Editing a nanobody against a winged helix-turn-helix regulator

The target is a winged helix-turn-helix transcriptional regulator from Eubacteriales, possibly a single domain of it: MTQKNDFYDENAELLKALSNPTRLKIICLLSENKCNVVSIETSLGIKQSNISRQLFVLKSAGIVKGEREGNEIFYEIINEKVIRLVNCLEN

The starting binder is a nanobody, numbered here sequentially along the chain: QVQLVESGGGLVRTGGSLRLSCAASGSISSMGAVKWYRQAPGLQREWIATIRNRFKPEYASSVEGRFTGSRENEETVYLYLNNLEPEDTAVYYCEVFSIETHERYWGQGTQVTVSS

Predicted starting complex, target first:
């Protein structure tokens, strides 16, 4: 299975991953700094189970990654295109 | 407790330069993204720059190439204003995301006045 993804398929999947209010809130928060799930819950007032599901979608789309730091996992944005999209939406 | 101080404003002639600073104090140990805005009398507040920790700064087209933002340390960000024009006259504000509280805070602003 070595087919190249075409530009439209890849970007459509990226945009689909962002087309959710909760995921947009998470992305905007992560654009400020990396966060663990507890911090995201505290900031957004959304249950951790929901946040974990949304983070899974974002991670699967290549938008964020999680890294273990001690006993916690911190998430951060790894796609700079998404940062530019956030800036465009905010300003 | 987070306290923000913008400073570095003043009176400068056309073509001059200023360095604005946005400094956090109190119980903050570090800033997240810092956004700069300005508001001229009778106009709406205008976003002009965003300085993030791990990403390139972004600028409004009205100031790109003339203004440069940089992070000095965890508590201080600078905005360099070069080739100033009378149209740049405004009160300049920073808005700071606190990594500790996950809240946004505003300073009271610093006046920049550009004379011809």
């Amino acid at each position: 299975m070595t087919q190249k993804n075409d530009f439209y398929d890849e970007n459509a999947e990226l945009l689909k991953a962002l087309s959710n209010p909760t995921r947009l809130k998470i992305i905007c928060l992560l654009s400020e700094n990396k966060c663990n799930v507890v911090s995201i819950e505290t900031s957004l007032g959304i249950k951790q189970s929901n946040i974990s599901r949304q983070l899974f979608v974002l991670k699967s789309a290549g938008i964020v990654k999680g890294e273990r730091e001690g006993n916690e996992i911190f998430y951060e944005i790894i796609n700079e295109k998404v940062i530019r999209l956030v800036n465009c939406l905010e300003n | 407790q987070v306290q923000l101080v913008e400073s570095g404003g003043g009176l400068v002639r056309t073509g001059g330069s200023l360095r604005l600073s946005c400094a956090a104090s109190g119980s903050i140990s570090s800033m997240g993204a810092v956004k700069w805005y300005r508001q001229a009398p009778g106009l709406q507040r205008e976003w002009i720059a965003t300085i993030r920790n791990r990403f390139k700064p972004e600028y409004a087209s009205s100031v790109e190439g003339r203004f440069t933002g940089s992070r000095e340390n965890e508590e201080t960000v600078y905005l360099y204003l070069n080739n100033l024009e009378p149209e740049d006259t405004a009160v300049y504000y920073c808005e700071v995301f606190s990594i500790e509280t996950h809240e946004r805070y505003w300073g009271q602003g610093t006046q920049v006045t550009v004379s011809s």

The site is largely helical. One side includes the target's L29, S31, E32 and S43, with N33 in a loop. The other runs along a helix bearing E80, I83, N87 and E90, with E76 on a strand nearby. At the start, the binder's CDR3 covers the first side, while CDR2 reaches from S31 across to the second, joined there by K35 of CDR1 and W47 of the framework. All structures and binding outcomes here are computed, and none has been measured.

The first mutant, F55L/E58S, gives a large predicted loss. In the starting design, the binder's F55 rests against the target's E80 and I83, and E58 hydrogen bonds to the target's N87. The mutant cannot be placed reliably on the target. Both CDR2 side chains get smaller, so lost ring surface, lost polar reach or both could be responsible.

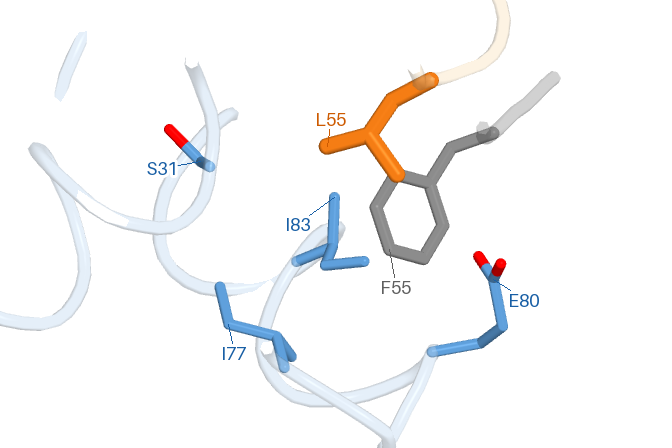
F55L beside the target's S31, I77, E80 and I83, with the old side chain gray, the new one orange and target residues blue. These views use one predicted model apiece and draw its polar contacts as dashes; some don't hold up in repeat predictions, and the text doesn't count them.

H102T, in CDR3, improves predicted binding. The histidine touches the target's S39 and hydrogen bonds to S43, whereas the threonine has no lasting contact. The pose shifts: the binder's S30 meets S43, K35 bonds to the backbone of E90, and the backbone of N53 bonds to E32, while F97 loses L29 and E32 and W47 loses N87. The benefit may come from this resettling. H102T becomes the running best.

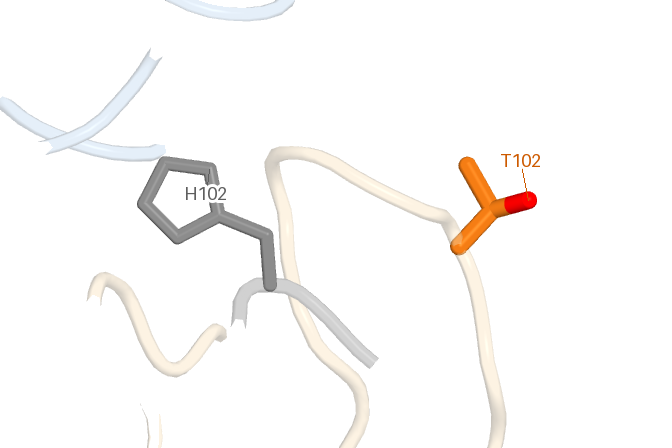
H102T, with the old binder laid onto the new pose and no target residue near enough to draw.

With S30R, predicted binding is sharply reduced. The binder's small CDR1 serine sits against the target's S43, and with arginine there the model finds no dependable pose. A long, charged side chain may not fit so close to that helix.

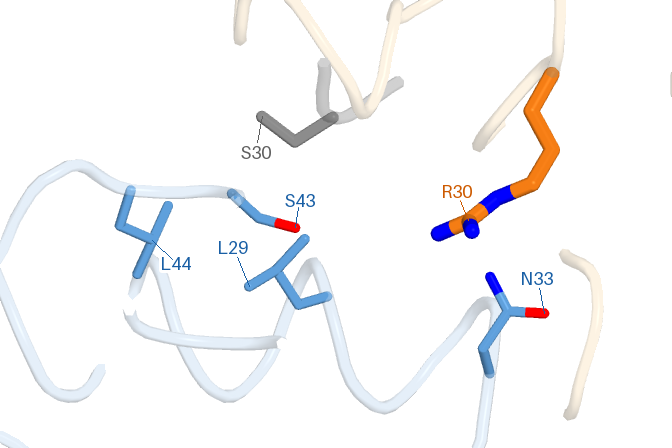
S30R laid onto the earlier design's pose, near the target's L29, N33, S43 and L44.

K35S brings a predicted loss. The binder's lysine forms a salt bridge with the target's E90 and a hydrogen bond to its backbone, while serine, short and uncharged, holds on to nothing. The binder's Y37 takes over the backbone bond and other contacts rearrange, but apparently none of this replaces the charge pair.

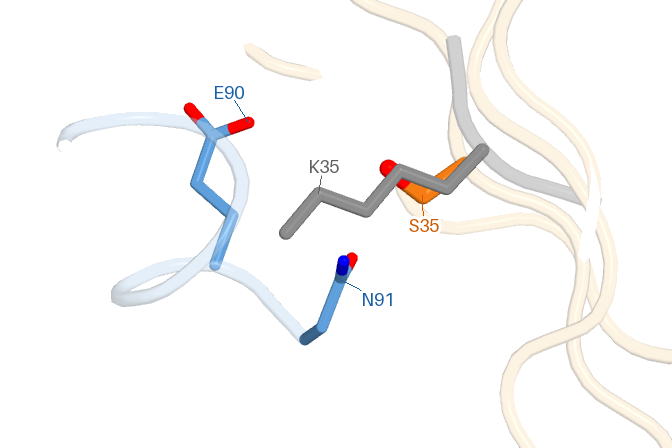
K35S with the target's E90 and N91.

For S30R/R52K, the predicted loss is large, and no credible pose emerges. The binder's R52, in CDR2, hydrogen bonds to the target's S31 and N87 and pairs with E90. Lysine keeps the charge but has fewer ways to donate hydrogen bonds. Since S30R does comparable damage alone, this mutant says little about lysine at 52.

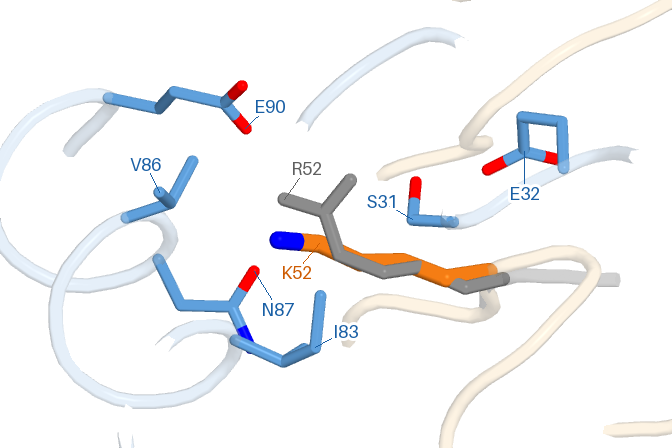
R52K laid onto the earlier design's pose, among target residues including S31, E32, N87 and E90.

R52Y/N53K also reduces predicted binding by a wide margin. Tyrosine cannot reproduce the arginine's salt bridge to the target's E90. The binder's N53 lies against the target's E32, with hydrogen bonds involving both backbones, and a longer lysine might disturb that close fit despite its complementary charge. The mutant's placement is too uncertain to tell which matters.

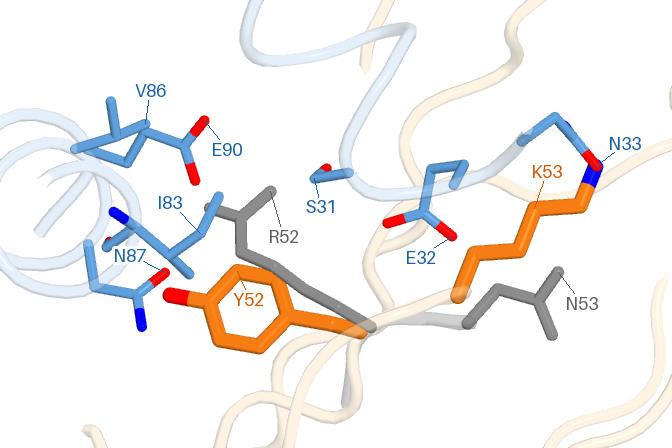
R52Y/N53K laid onto the earlier design's pose, near target residues including S31, E32, N87 and E90.

Predicted binding is reduced by E100K, a charge reversal in CDR3. The binder's glutamate touches the target's L44 and bonds through its backbone to K25. The lysine only grazes S43, and elsewhere the binder's K35 trades its bond to the backbone of E90 for one to that of N87. A positive charge may be unwelcome near the target's K25.

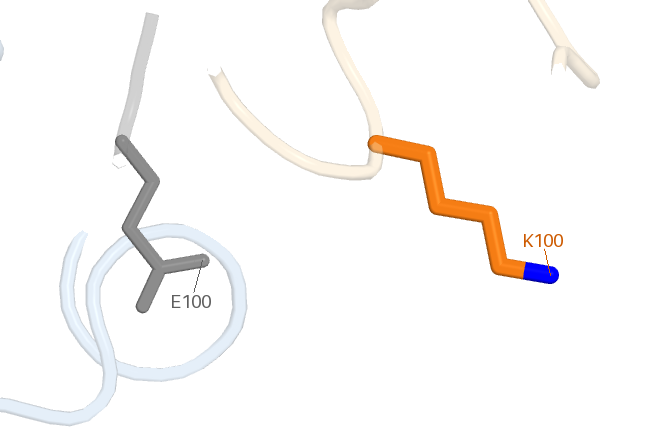
E100K, with the old binder laid onto the new pose and no target residue within drawing range.

N53L/R54K produces a steep predicted loss, with no trustworthy pose. The binder's R54 lies along the target's S31 to K34 and forms a salt bridge with E76, despite the like charge of K34 close by. Lysine preserves the charge but not arginine's broad, flat tip, and leucine at 53 puts a nonpolar group against the target's E32. Either could unsettle CDR2.

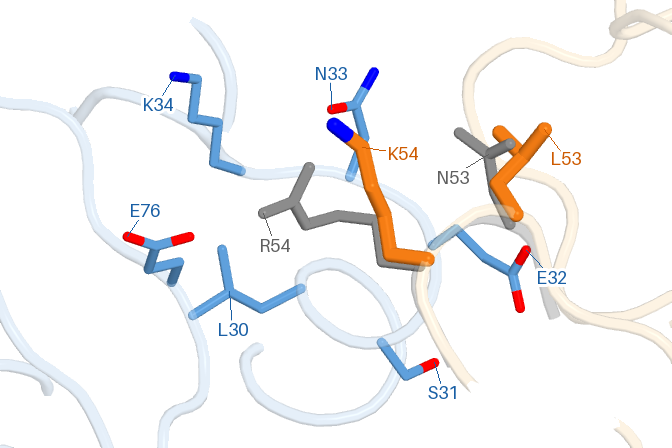
N53L/R54K beside target residues including S31, E32, N33, K34 and E76.

On its own, R52N greatly reduces predicted binding and leaves the pose unresolved. Asparagine can still hydrogen bond, but it is neutral and much shorter than the arginine that links the target's S31, N87 and E90. This single edit suggests that the position needs reach, positive charge or both.

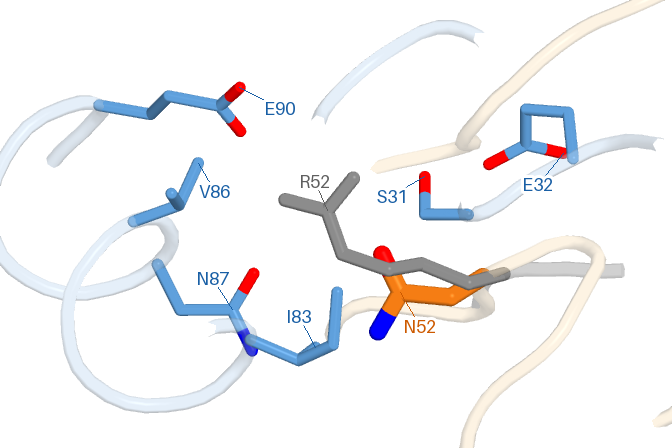
R52N laid onto the earlier design's pose, with target residues including S31, E32, N87 and E90.

The mutant T50L/R54T shows a large predicted loss too. The binder's T50, in CDR2, touches the target's N87, so leucine brings nonpolar bulk to a polar spot. Threonine at 54 has neither the length nor the charge to pair with the target's E76. Both are plausible costs, and the model offers no reliable complex to examine.

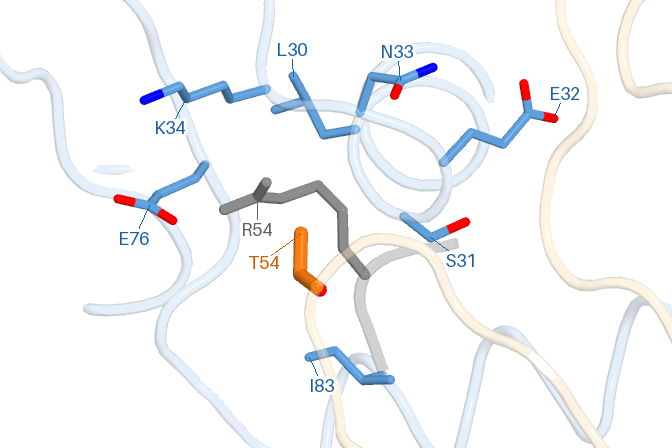
R54T near target residues including S31, E32, K34 and E76.

T50Q/T102F gives a predicted gain. Where the binder's T50 only touched N87, glutamine hydrogen bonds to the target's E90 and N91. Where T102 had no steady partner, phenylalanine settles against the target's K25, C28, L29 and L44, a largely nonpolar patch well suited to a ring. The binder's K35 also gains a bond to N91, though it loses the one to the backbone of E90, and S30 leaves S43. Either edit could account for the gain, and both join the running best.

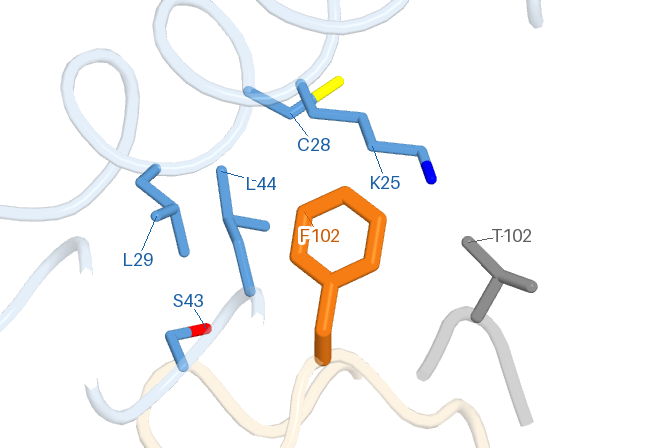
T102F, with the old binder laid onto the new pose, beside the target's K25, C28, L29, S43 and L44.

Predicted binding falls heavily with I99F/F102L. In CDR3, the binder's I99 lies against the target's E32 and N33 and bonds through its backbone to S43. A ring there might crowd the loop, while leucine at 102 would probably cover less of the patch around the target's L29. Lacking a dependable pose, neither idea can be checked.

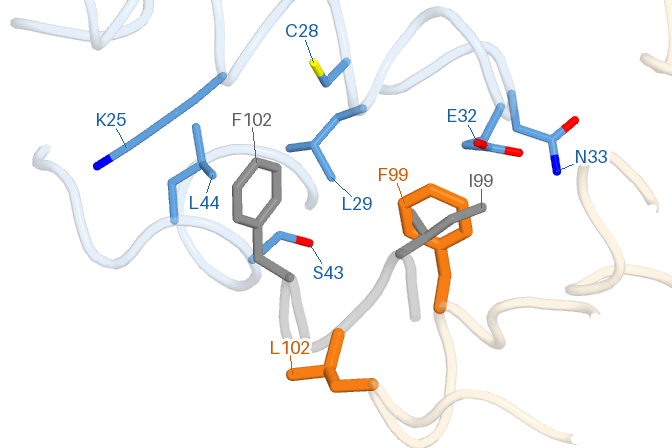
I99F/F102L with target residues including C28, L29, E32, N33 and L44.

R104S leaves predicted binding essentially unchanged. This CDR3 arginine, which first paired with the target's E32, now pairs with E90, and serine keeps no steady contact. The salt bridge seems dispensable, perhaps because the binder's K35 and R52 already serve E90. The running best stays as it is.

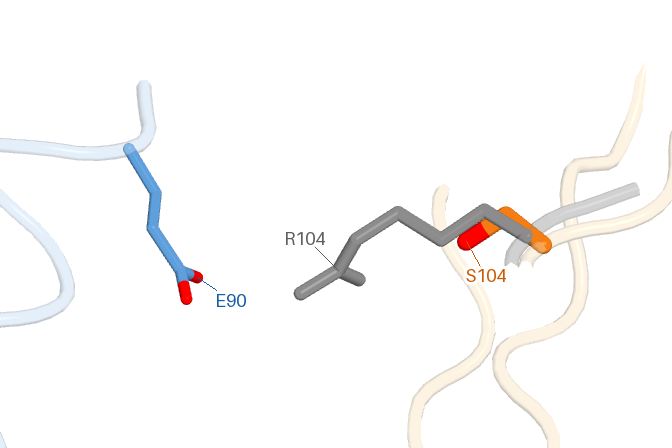
R104S and the target's E90.

With T101G/R104N, predicted binding is improved. The binder's T101 only brushes the target's S43 and R104 pairs with E90, and neither replacement keeps a contact. Elsewhere, the binder's K35 adds a close contact with E90 and Q50 loses its bond to N91. These changes do not explain the gain, although glycine might let CDR3 bend more comfortably. The two edits are carried forward together.

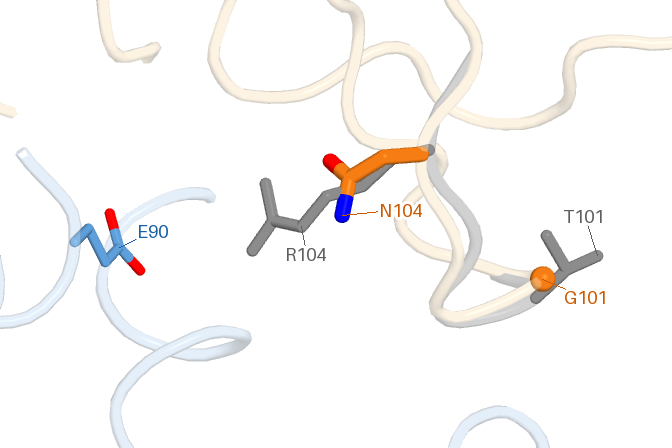
T101G/R104N and the target's E90.

F55I/F102L results in a large predicted loss and no convincing pose. The binder's F55 covers the target's S31, I77, E80 and I83, and F102 covers the patch around L29. Both replacements stay hydrophobic but give up a flat ring, which hints that shape matters at one or both positions.

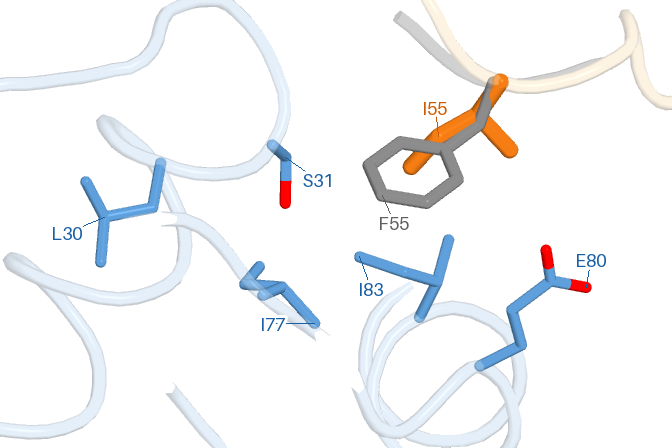
F55I laid onto the earlier design's pose, near the target's L30, S31, I77, E80 and I83.

Under R52T/R54H, predicted binding is much reduced. By now the binder's R52 bridges the target's E32 and E90 and bonds to N87, while R54 still pairs with E76. Threonine and histidine are shorter and largely uncharged, so all three salt bridges probably go. The model cannot settle on a placement.

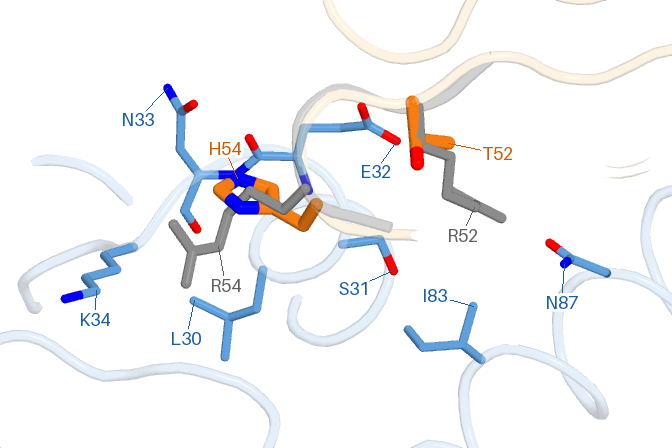
R52T/R54H laid onto the earlier design's pose, near target residues including S31, E32, K34 and N87.

Q50D/F97Y carries a heavy predicted loss, again without a reliable pose. The binder's Q50 hydrogen bonds to the target's E90, which aspartate would be expected to repel. F97, in CDR3, lies against the target's L29 and E32, where tyrosine would need room for an extra hydroxyl. Their separate effects are unknown.

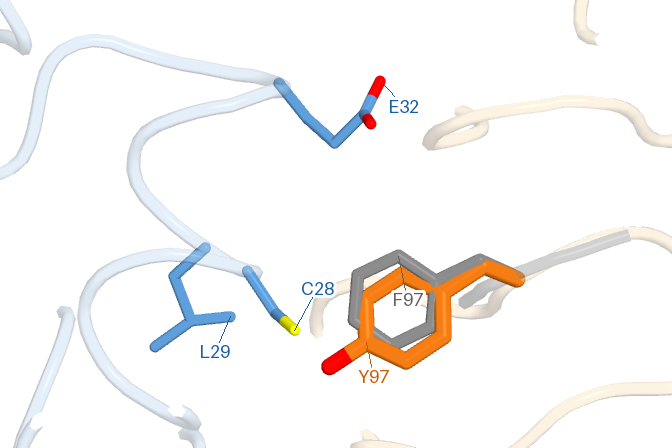
F97Y laid onto the earlier design's pose, beside the target's C28, L29 and E32.

Q50N reduces predicted binding severely. Asparagine keeps the amide but is one carbon shorter, and it makes only glancing contact with the target's E90 and N91 in place of the hydrogen bond to E90. The binder's K35 also loses its close contact with E90 and its bond to N91. Glutamine's reach appears to support this local network, though length cannot be the whole story, since earlier designs manage with threonine.

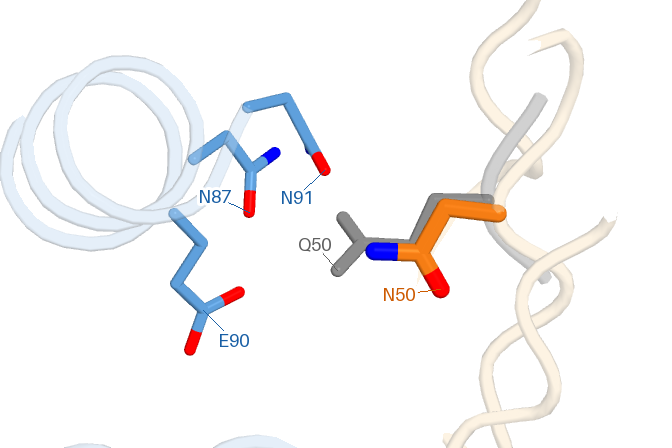
Q50N with the target's N87, E90 and N91.

The best design overall carries T50Q/T101G/H102F/R104N relative to the start. Its predicted binding is greatly improved, and its modelled interface is moderately confident: QVQLVESGGGLVRTGGSLRLSCAASGSISSMGAVKWYRQAPGLQREWIAQIRNRFKPEYASSVEGRFTGSRENEETVYLYLNNLEPEDTAVYYCEVFSIEGFENYWGQGTQVTVSS

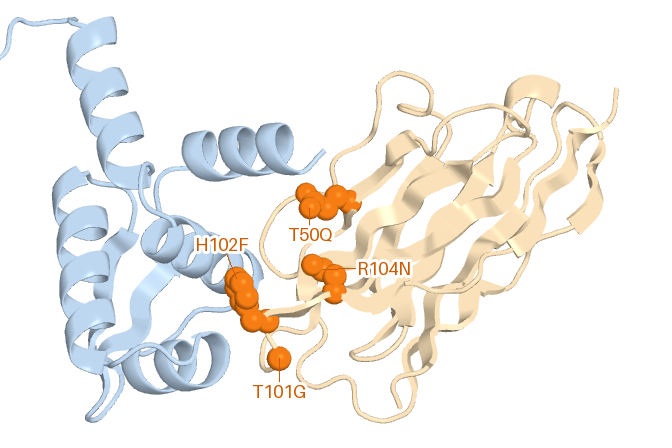
The final complex, with the target pale blue, the binder pale orange and the side chains that differ from the start as orange spheres.

Against this target, the predictions favor long polar and positive side chains facing the acidic residues. The clearest evidence comes from single edits at three binder positions: K35 pairs with the target's E90, R52 spans E32, N87 and E90, and Q50 bonds to E90. The binder's R54, paired with E76, and N53 and E58, facing E32 and N87, also look worth keeping, though they are only ever changed in combination.

The predictions also favor phenylalanine on the nonpolar surfaces, with the same caveat: the binder's F55 over the target's I77 and I83, and F102 over C28, L29 and L44, with F97 and I99 alongside near E32. Binder positions 101 and 104 need no target contact, and do well together as glycine and asparagine. The edits to avoid are a shorter side chain at 35 or 52, asparagine at 50, arginine at 30 and lysine at 100. Positive charge seems to help only at particular spots, and even a conservative swap can bring a large predicted loss.